The target was 3-dehydroquinate dehydratase from Halobacteria.

Target sequence: MSLEFDSFTLAAATADLSEEPRAREHADCVEFRMDLATESLTALASYTGELPIVATNRTDREGGAGGEESDERRLDDLARAAEFDSVGAIDIELAALESGAAETTAAHARDHGASVIASAHDFEGIPDTDGMRELLDRATEHGEVGKLAVSATDPGDVLALLSVTDELAGEGKRVATMAMGEAGRHSRAVAPIYGSRIGYAPVDPANATAPGQYDLATLRELVERLR

Starting binder sequence: QPVFDISGLSDREAIYILYALVMRRAQRNGNVDDAIDALQILFGEDIFSEAVLERFRSDPNFADDFYQLLADGNDDEAFARLR

Structure prediction before any mutation:
């Protein structure tokens, strides 16, 4: 099940792959948060759902549950996740790609036909426009999609993020951008107009995976109405 | 790409730029009513007045004219049309 991100893709986030039937009507793929799951590789081996999977094993330094002492195992588990036909992409932090720590994981995923999403998160705020451009440029050098999540406090932050999104998409780069937090929440619905290739919503609204997410059906409806 | 200095914009001016682009796309695609419905879900009643929404419905050039005024450096006039 390949994921090319050649158009906007709505990912339904979950730690429990048995929830896939609930996402099937609204999502284009499932983001499986392996760092939040029990027995993540066993769950992938048992998966019989219809949607392709983005496998994510998020470090606690970028908003997940994976401790630093487990970094090697976390990346090894991502590489093994990519061996499943149902896994069309894996998400790897840009920092791990740039340090070389994830080089083997990325190569292994590509050998099994999975795309690499190179991701960066700023939970403290938002880089200036040049900083965001540089981050996304580096992310798209390392991954088939460059992903940046920032924390917006006002509409000017959102305008800056979406302006960079539009610029890079216009250069033919595949980017995914989101403004975390309530002040940026509205931008999750309009980012596709600016060229963002991936949006996220939880399968179960009670289990949102980032600040300011809409529920899945609401985000699908908003994106469709703005098409 | 529109070339304008986004530093120094008020919150409302930033919202106007962001969502006038949404409305321009909707005018060009012929789905203005769907876009208006989405804006109501996103923000409620206060992003554009009813008079401004009716301009988006009735004048197919309204959003393009806004961006043309910005491109020409007539920022005050551009934003006044959306108030």
């Amino acid at each position: 099940m390949s994921l090319e991100f050649d158009s906007f893709t709505l990912a339904a986030a979950t730690a429990d792959l048995s929830e896939e039937p609930r996402a099937r009507e609204h999502a284009d793929c499932v983001e499986f948060r392996m760092d939040l799951a029990t027995e993540s590789l066993t769950a992938l081996a048992s998966y019989t759902g219809e949607l392709p999977i983005v496998a994510t094993n998020r470090t606690d330094r970028e908003g997940g549950a994976g401790g630093e002492e487990s970094d090697e195992r976390r990346l090894d588990d991502l590489a093994r996740a990519a061996e499943f036909d149902s896994v069309g992409a894996i998400d790897i932090e840009l920092a791990a790609l740039e340090s070389g720590a994830a080089e083997t994981t990325a190569a292994h995923a590509r050998d099994h036909g999975a795309s690499v999403i190179a991701s960066a998160h700023d939970f403290e705020g938002i880089p200036d426009t040049d900083g965001m451009r540089e981050l996304l440029d580096r992310a798209t050098e390392h991954g088939e999609v460059g992903k940046l999540a920032v924390s917006a406090t006002d509409p000017g932050d959102v305008l800056a993020l979406l302006s960079v999104t539009d610029e890079l998409a216009g250069e033919g780069k595949r980017v995914a951008t989101m403004a975390m937090g309530e002040a940026g929440r509205h931008s999750r619905a309009v980012a596709p107009i600016y060229g963002s290739r991936i949006g996220y919503a939880p399968v179960d609204p009670a289990n949102a995976t980032a600040p300011g997410q809409y529920d899945l059906a609401t985000l699908r409806e908003l994106v469709e109405r703005l098409r | 790409q529109p070339v304008f200095d986004i530093s120094g914009l008020s919150d409302r001016e930033a919202i106007y730029i962001l969502y006038a682009l949404v409305m321009r796309r909707a005018q060009r695609n012929g789905n203005v009513d769907d876009a208006i419905d989405a804006l109501q879900i996103l923000f409620g009643e206060d992003i554009f007045s009813e008079a401004v929404l009716e301009r988006f419905r009735s004048d197919p050039n309204f959003a393009d004219d806004f961006y043309q005024l910005l491109a020409d450096g007539n920022d005050d006039e551009a934003f006044a049309r959306l108030r």

All structures and binding outcomes described here were computed, and none was measured.

## Step 1: D11F

The binder was modified through D11F, and its predicted affinity for the target fell. In helix 1, D11 had rested against target P155, close to the like-charged D154. Phenylalanine removed that charge pairing and kept the proline contact, while binder L18 also reached P155. These contacts did not explain the loss.

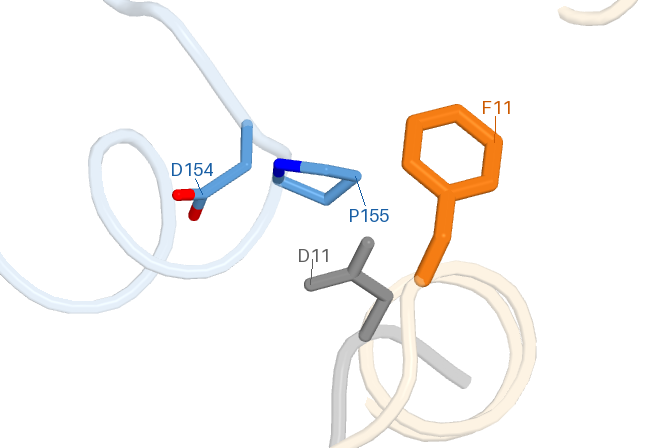
D11F beside target D154 and P155, with the old side chain in gray, the new one in orange and target residues in blue. The close-ups each come from a single predicted structure, whose polar contacts are dashed; the discussion ignores those that don't recur across predictions.

## Step 2: D34Y

D34Y left the binder's predicted hold on the target looser than that of the running best. D34, in helix 2, had formed a salt bridge with target R225. Tyrosine still lay against the arginine but could not pair with its charge, which probably accounted for the decline.

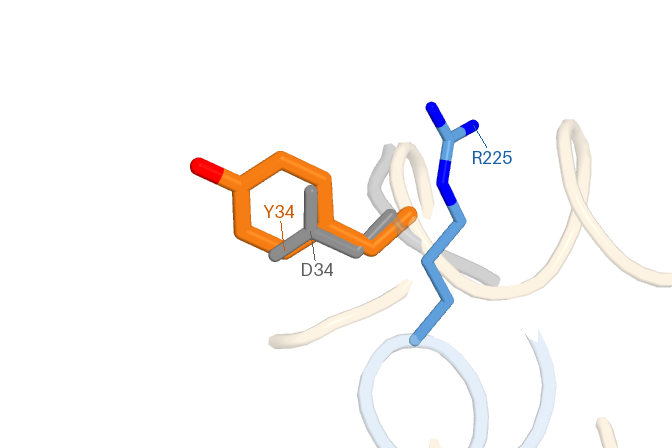
D34Y and target R225.

## Step 3: I41R

With I41R, the target was predicted to be held more weakly. I41, in helix 2, had made a hydrophobic contact with target L222. Arginine kept that contact and formed a salt bridge with target E221, but brought a positive charge near target R225. Binder Q1 also left target D166. Repulsion from R225 may have outweighed the new bridge.

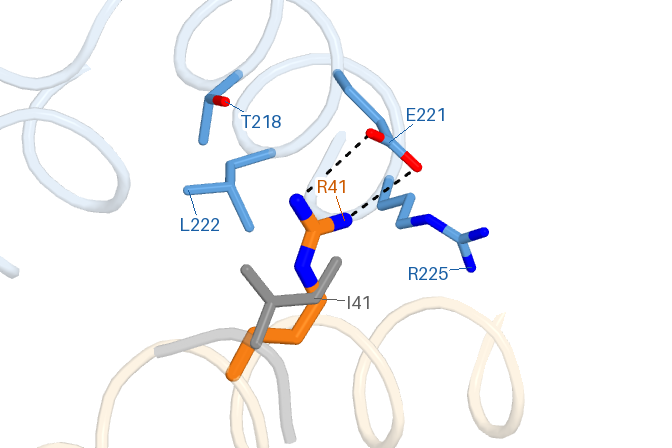
I41R among target T218, E221, L222 and R225.

## Step 4: D11I

Upon D11I, the modelled complex formed less readily. Isoleucine, like phenylalanine, retained target P155 and removed the like-charge pairing with target D154. Binder Q1 and L18 lost their contacts with target D166 and V158, respectively. Neither hydrophobic replacement helped, suggesting that a polar side chain suited this position despite the nearby acid.

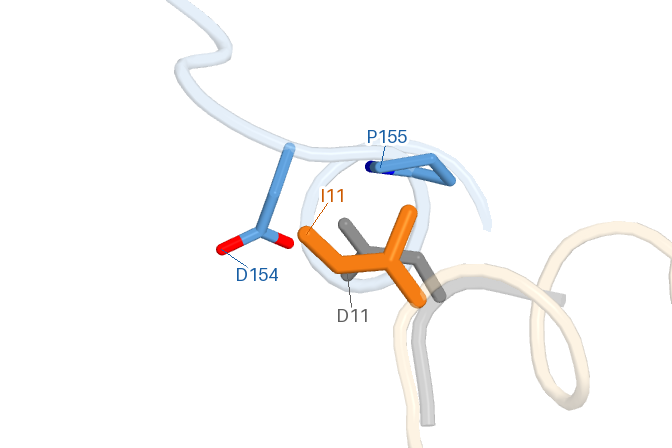
D11I beside target D154 and P155.

## Step 5: L21E+V22F+L42M

In the predictions, L21E+V22F+L42M appeared to compromise binding. In helix 1, L21 had leaned on target Y194, which glutamate only grazed, while F22 kept valine's contacts with target V190 and I193 and added L226. In helix 2, M42 retained target H186, A189 and L222 but lost Y214. Binder Q1 again left target D166. Poorer packing against the target tyrosines was a possible cause, but no mutation could be singled out.

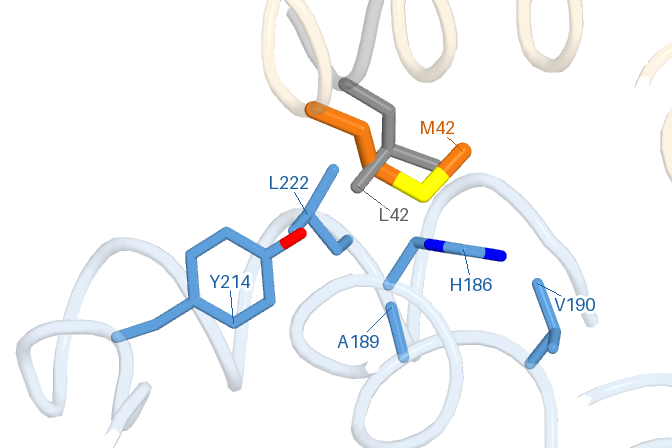
L42M among target H186, A189, V190, Y214 and L222.

## Step 6: D34K

The effect of D34K on predicted binding was detrimental. Lysine hardly met target R225, so the salt bridge made by D34 disappeared, and neighboring binder D37 lost its bridge to the same arginine. Together with D34Y, this suggested that position 34 needed a negative charge.

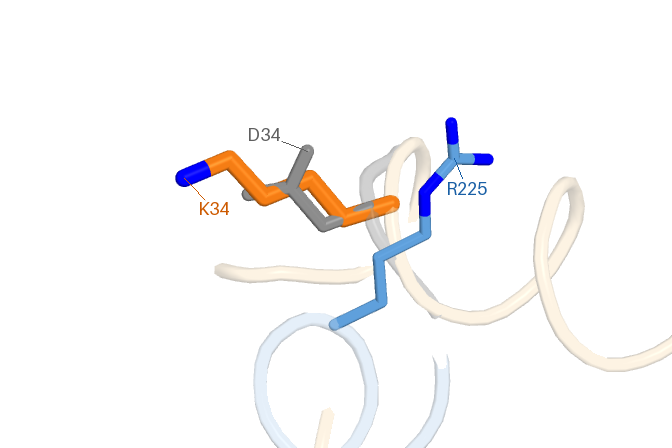
D34K and target R225.

## Step 7: A14G+A38L+F43E

The binder was altered through A14G+A38L+F43E, and its predicted affinity fell sharply. A14, in helix 1, had touched target P155. In helix 2, A38 had sat against target R225 and L226, and F43 against H186. The mutant could not be placed reliably on the target, so its contacts were unknown. Glycine may have destabilized the helix, leucine may have crowded a tight space, or glutamate may have sacrificed aromatic packing.

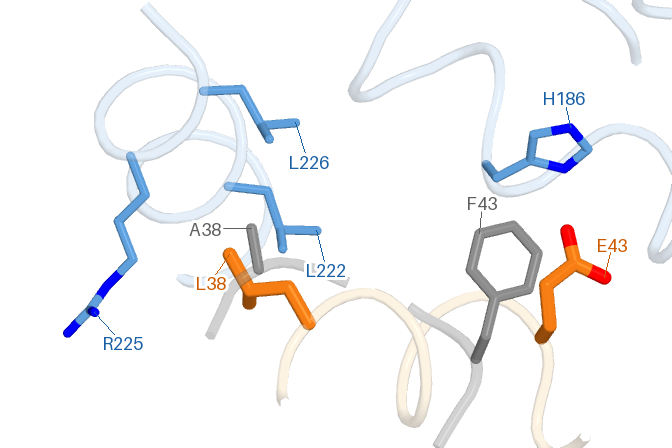
A38L and F43E with target H186, L222, R225 and L226.

## Step 8: L18R

L18R left the predicted hold on the target far looser than that of the running best. L18, in helix 1, had nestled among target V158, L159, L162 and Y194, with a backbone hydrogen bond to Y194. No dependable binding arrangement emerged for the mutant. A long, charged side chain was probably difficult to accommodate in this largely hydrophobic patch.

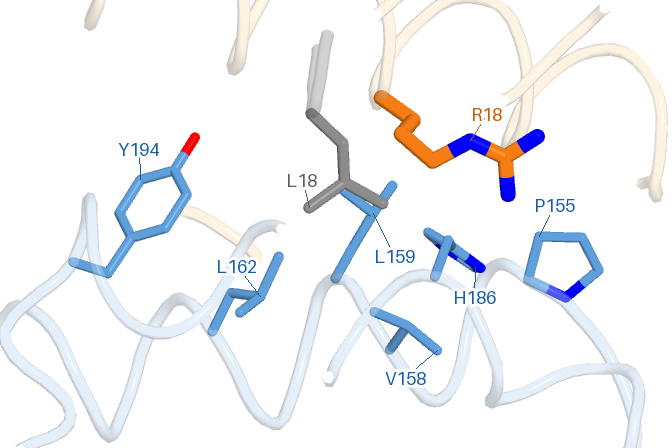
L18R among target P155, V158, L159, L162, H186 and Y194.

## Step 9: Y19T+R25L+F43Y

With Y19T+R25L+F43Y, the target was expected to be held more weakly. In helix 1, Y19 had hydrogen-bonded to target H186 and lain against H186 and V190, whereas threonine made no lasting contact. L25 preserved the arginine's contact with target I193, and Y43 added a hydrogen bond to H186 while keeping the ring contact. Binder N31 gained a hydrogen bond to the target R225 backbone, and binder Q1 left target D166. The loss of Y19 was a plausible but untested cause.

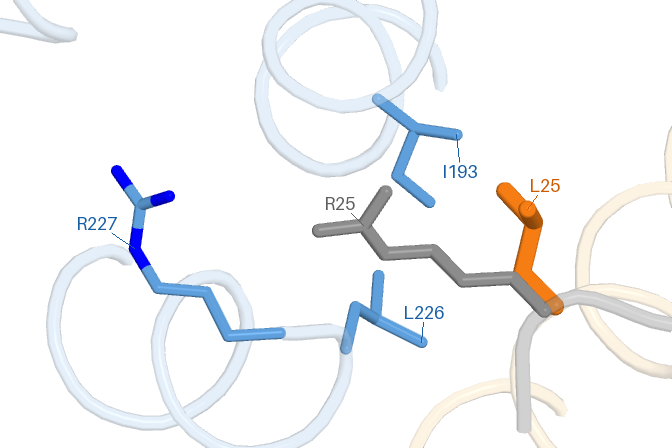
R25L near target I193, L226 and R227.

## Step 10: P2F

Upon P2F, the modelled complex formed more readily. P2, in the binder's N-terminal loop, had made no persistent contact with the target. Phenylalanine reached target L159, L162 and S163, probably helping by covering more of this leucine-rich surface. The P2F variant became the running best.

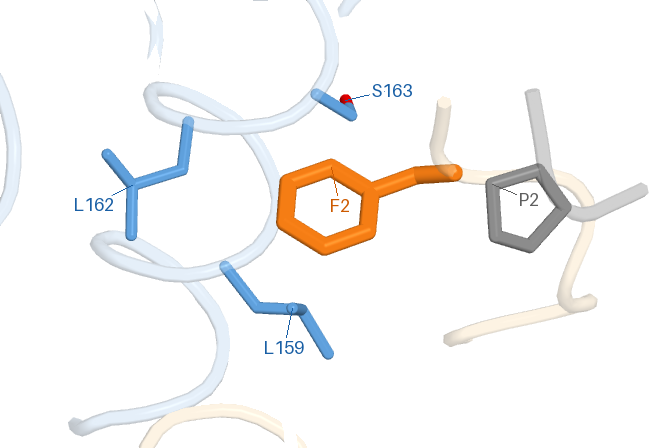
P2F with target L159, L162 and S163.

## Step 11: D37E

In the predictions, D37E appeared to boost binding, and it was carried forward with P2F. D37, in helix 2, had formed a salt bridge with target R225, and the longer glutamate both kept the bridge and lay against the arginine. Elsewhere, binder F2 exchanged target L159 for D166, while binder L18 and V22 lost target V158 and V190, respectively. Extra reach may have helped, although these accompanying shifts left the cause uncertain.

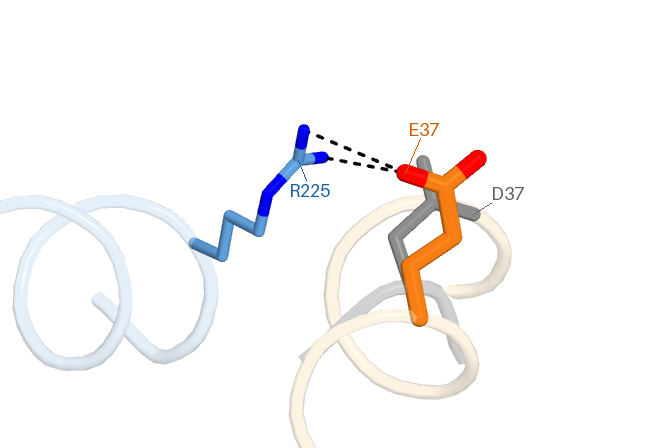
D37E and target R225.

## Step 12: V22F

The effect of V22F on predicted binding was strongly detrimental. In the running best, V22 only brushed target V190, I193, Y194 and L226, and with phenylalanine the complex could not be modelled with confidence. The ring may have been too bulky here. It had found contacts in step 5, but with different neighboring binder residues, and that variant had also fared worse.

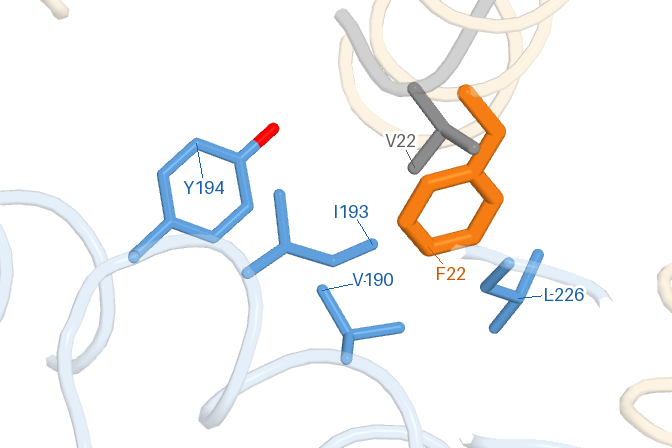
V22F among target V190, I193, Y194 and L226.

## Step 13: A14K+L18T+L42I

The binder was modified through A14K+L18T+L42I, and its predicted affinity rose. K14 kept the alanine's contact with target P155, reached G156 and formed a salt bridge with D154. L18 had by then rested on target L159 and H186, whereas threonine only skimmed these and L162. I42 retained target H186, A189 and L222 but lost Y214.

Elsewhere, binder I6 moved from target A160 to G156, binder L21 gained a backbone hydrogen bond with target Y194, and binder V22 regained target V190. The new salt bridge may have offset the lighter packing, but no mutation was tested alone. All three entered the running best.

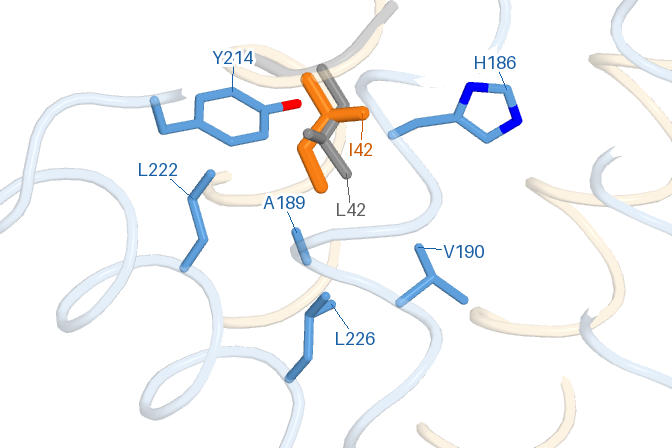
L42I among target H186, A189, V190, Y214, L222 and L226.

## Step 14: N29R

N29R left the predicted hold on the target about as it was. Asparagine and arginine at this helix 1 position both made only marginal contact with target R227, so the added charge probably had little influence. The mutation was not retained.

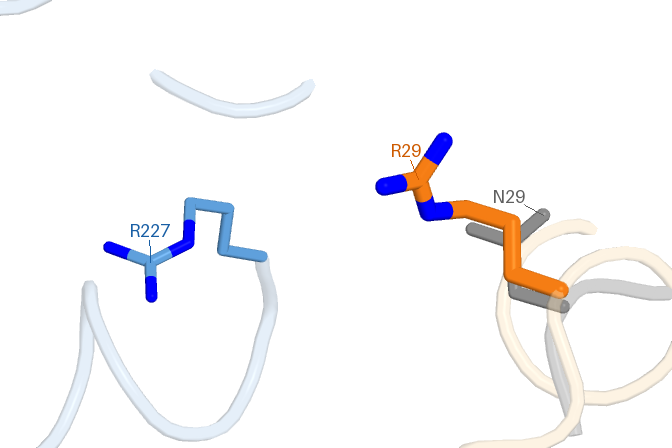
N29R near target R227.

## Step 15: N74R

With N74R, the target was predicted to be held about equally tightly. Neither side chain at this binder loop position engaged the target consistently, in keeping with a site outside the interface. The running best was unchanged.

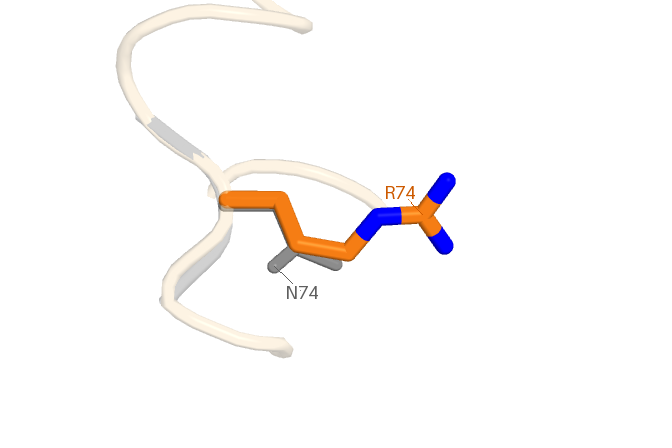
N74R, with no target residue close enough to be drawn.

## Step 16: E37D

Upon E37D, the modelled complex formed about as readily. Aspartate matched glutamate in both lying against target R225 and forming a salt bridge with it, although binder L21 lost its packing against target Y194. This reversal of step 11 suggested that any advantage of the longer acid depended on the rest of the binder. E37 was kept.

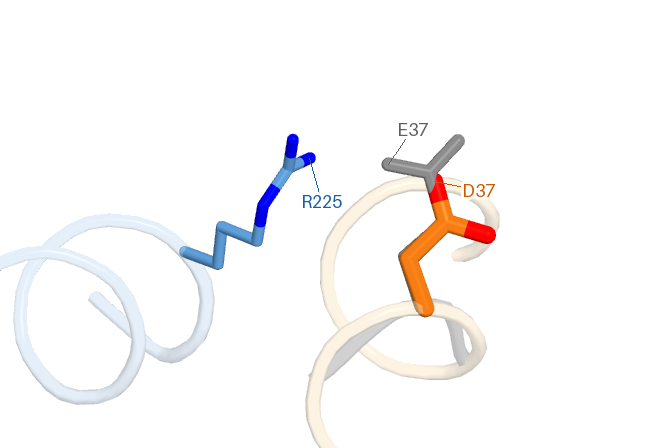
E37D and target R225.

## Step 17: R25Q

In the predictions, R25Q appeared to be roughly neutral. Glutamine kept the contact with target I193 but lost the arginine's hydrogen bond to the target L226 backbone, and binder L21 no longer leaned on target Y194. The hydrogen bond therefore seemed dispensable. R25 remained in the running best.

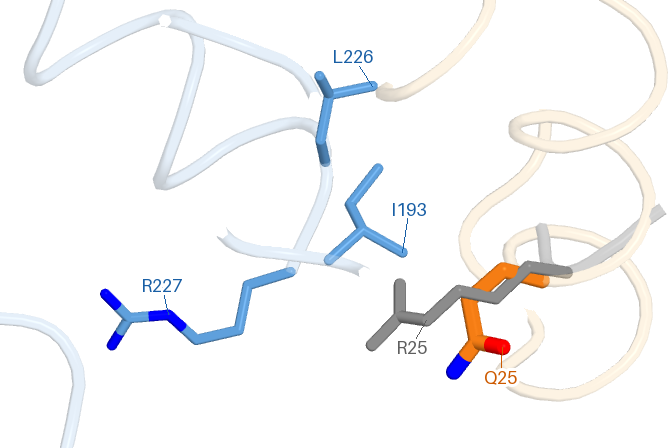
R25Q near target I193, L226 and R227.

## Step 18: N29R+A51G+S58T

The effect of N29R+A51G+S58T on predicted binding was essentially neutral. Binder position 29 again only grazed target R227, and positions 51 and 58, in helix 3, had no stable target contact before or after mutation. These mutations were not adopted.

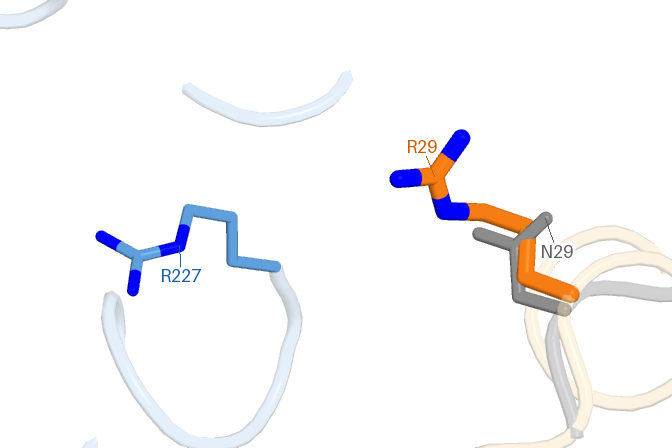
N29R near target R227.

## The resulting design

The best design came from step 13 and carried P2F+A14K+L18T+D37E+L42I. Its predicted binding was far better than that of the starting binder, and its interface was modelled with confidence.

Final binder sequence: QFVFDISGLSDREKIYITYALVMRRAQRNGNVDDAIEALQIIFGEDIFSEAVLERFRSDPNFADDFYQLLADGNDDEAFARLR

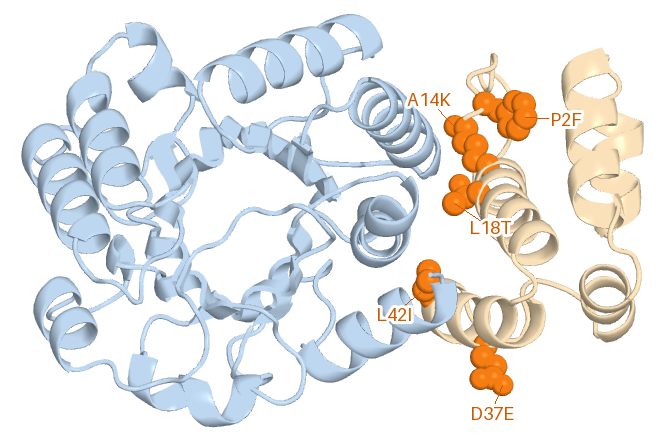
The whole final complex, with the target in pale blue, the binder in pale orange and side chains that differ from the start as orange spheres.

The predictions favored a hydrophobic binding face flanked by complementary charges. Binder I6, I15 and I17 covered the target's P155 to L159 stretch, while L21 and V22 met target V190, I193 and Y194. In helix 2, binder A38, I41, I42 and F43 covered target H186, A189, L222 and L226. Around this core, the models favored an acid at binder position 34 facing target R225, accompanied by either aspartate or glutamate at 37. Lysine at 14 paired with target D154, although its benefit was seen only in combination. Phenylalanine at 2 was favored over proline, even though it was not among the final model's main contacts.

The predictions disfavored bulky hydrophobic residues at binder position 11, phenylalanine at 22, loss of the acid at 34, and positive charges at 34 or 41 near target R225. Position 18 accepted leucine or, in combination, threonine, but not arginine. Substitutions at 19, 21, 38 and 43 occurred only in combinations that lowered predicted binding, so their individual requirements remained uncertain. Glutamine at 25 and the changes tried at 29, 51, 58 and 74 made little predicted difference.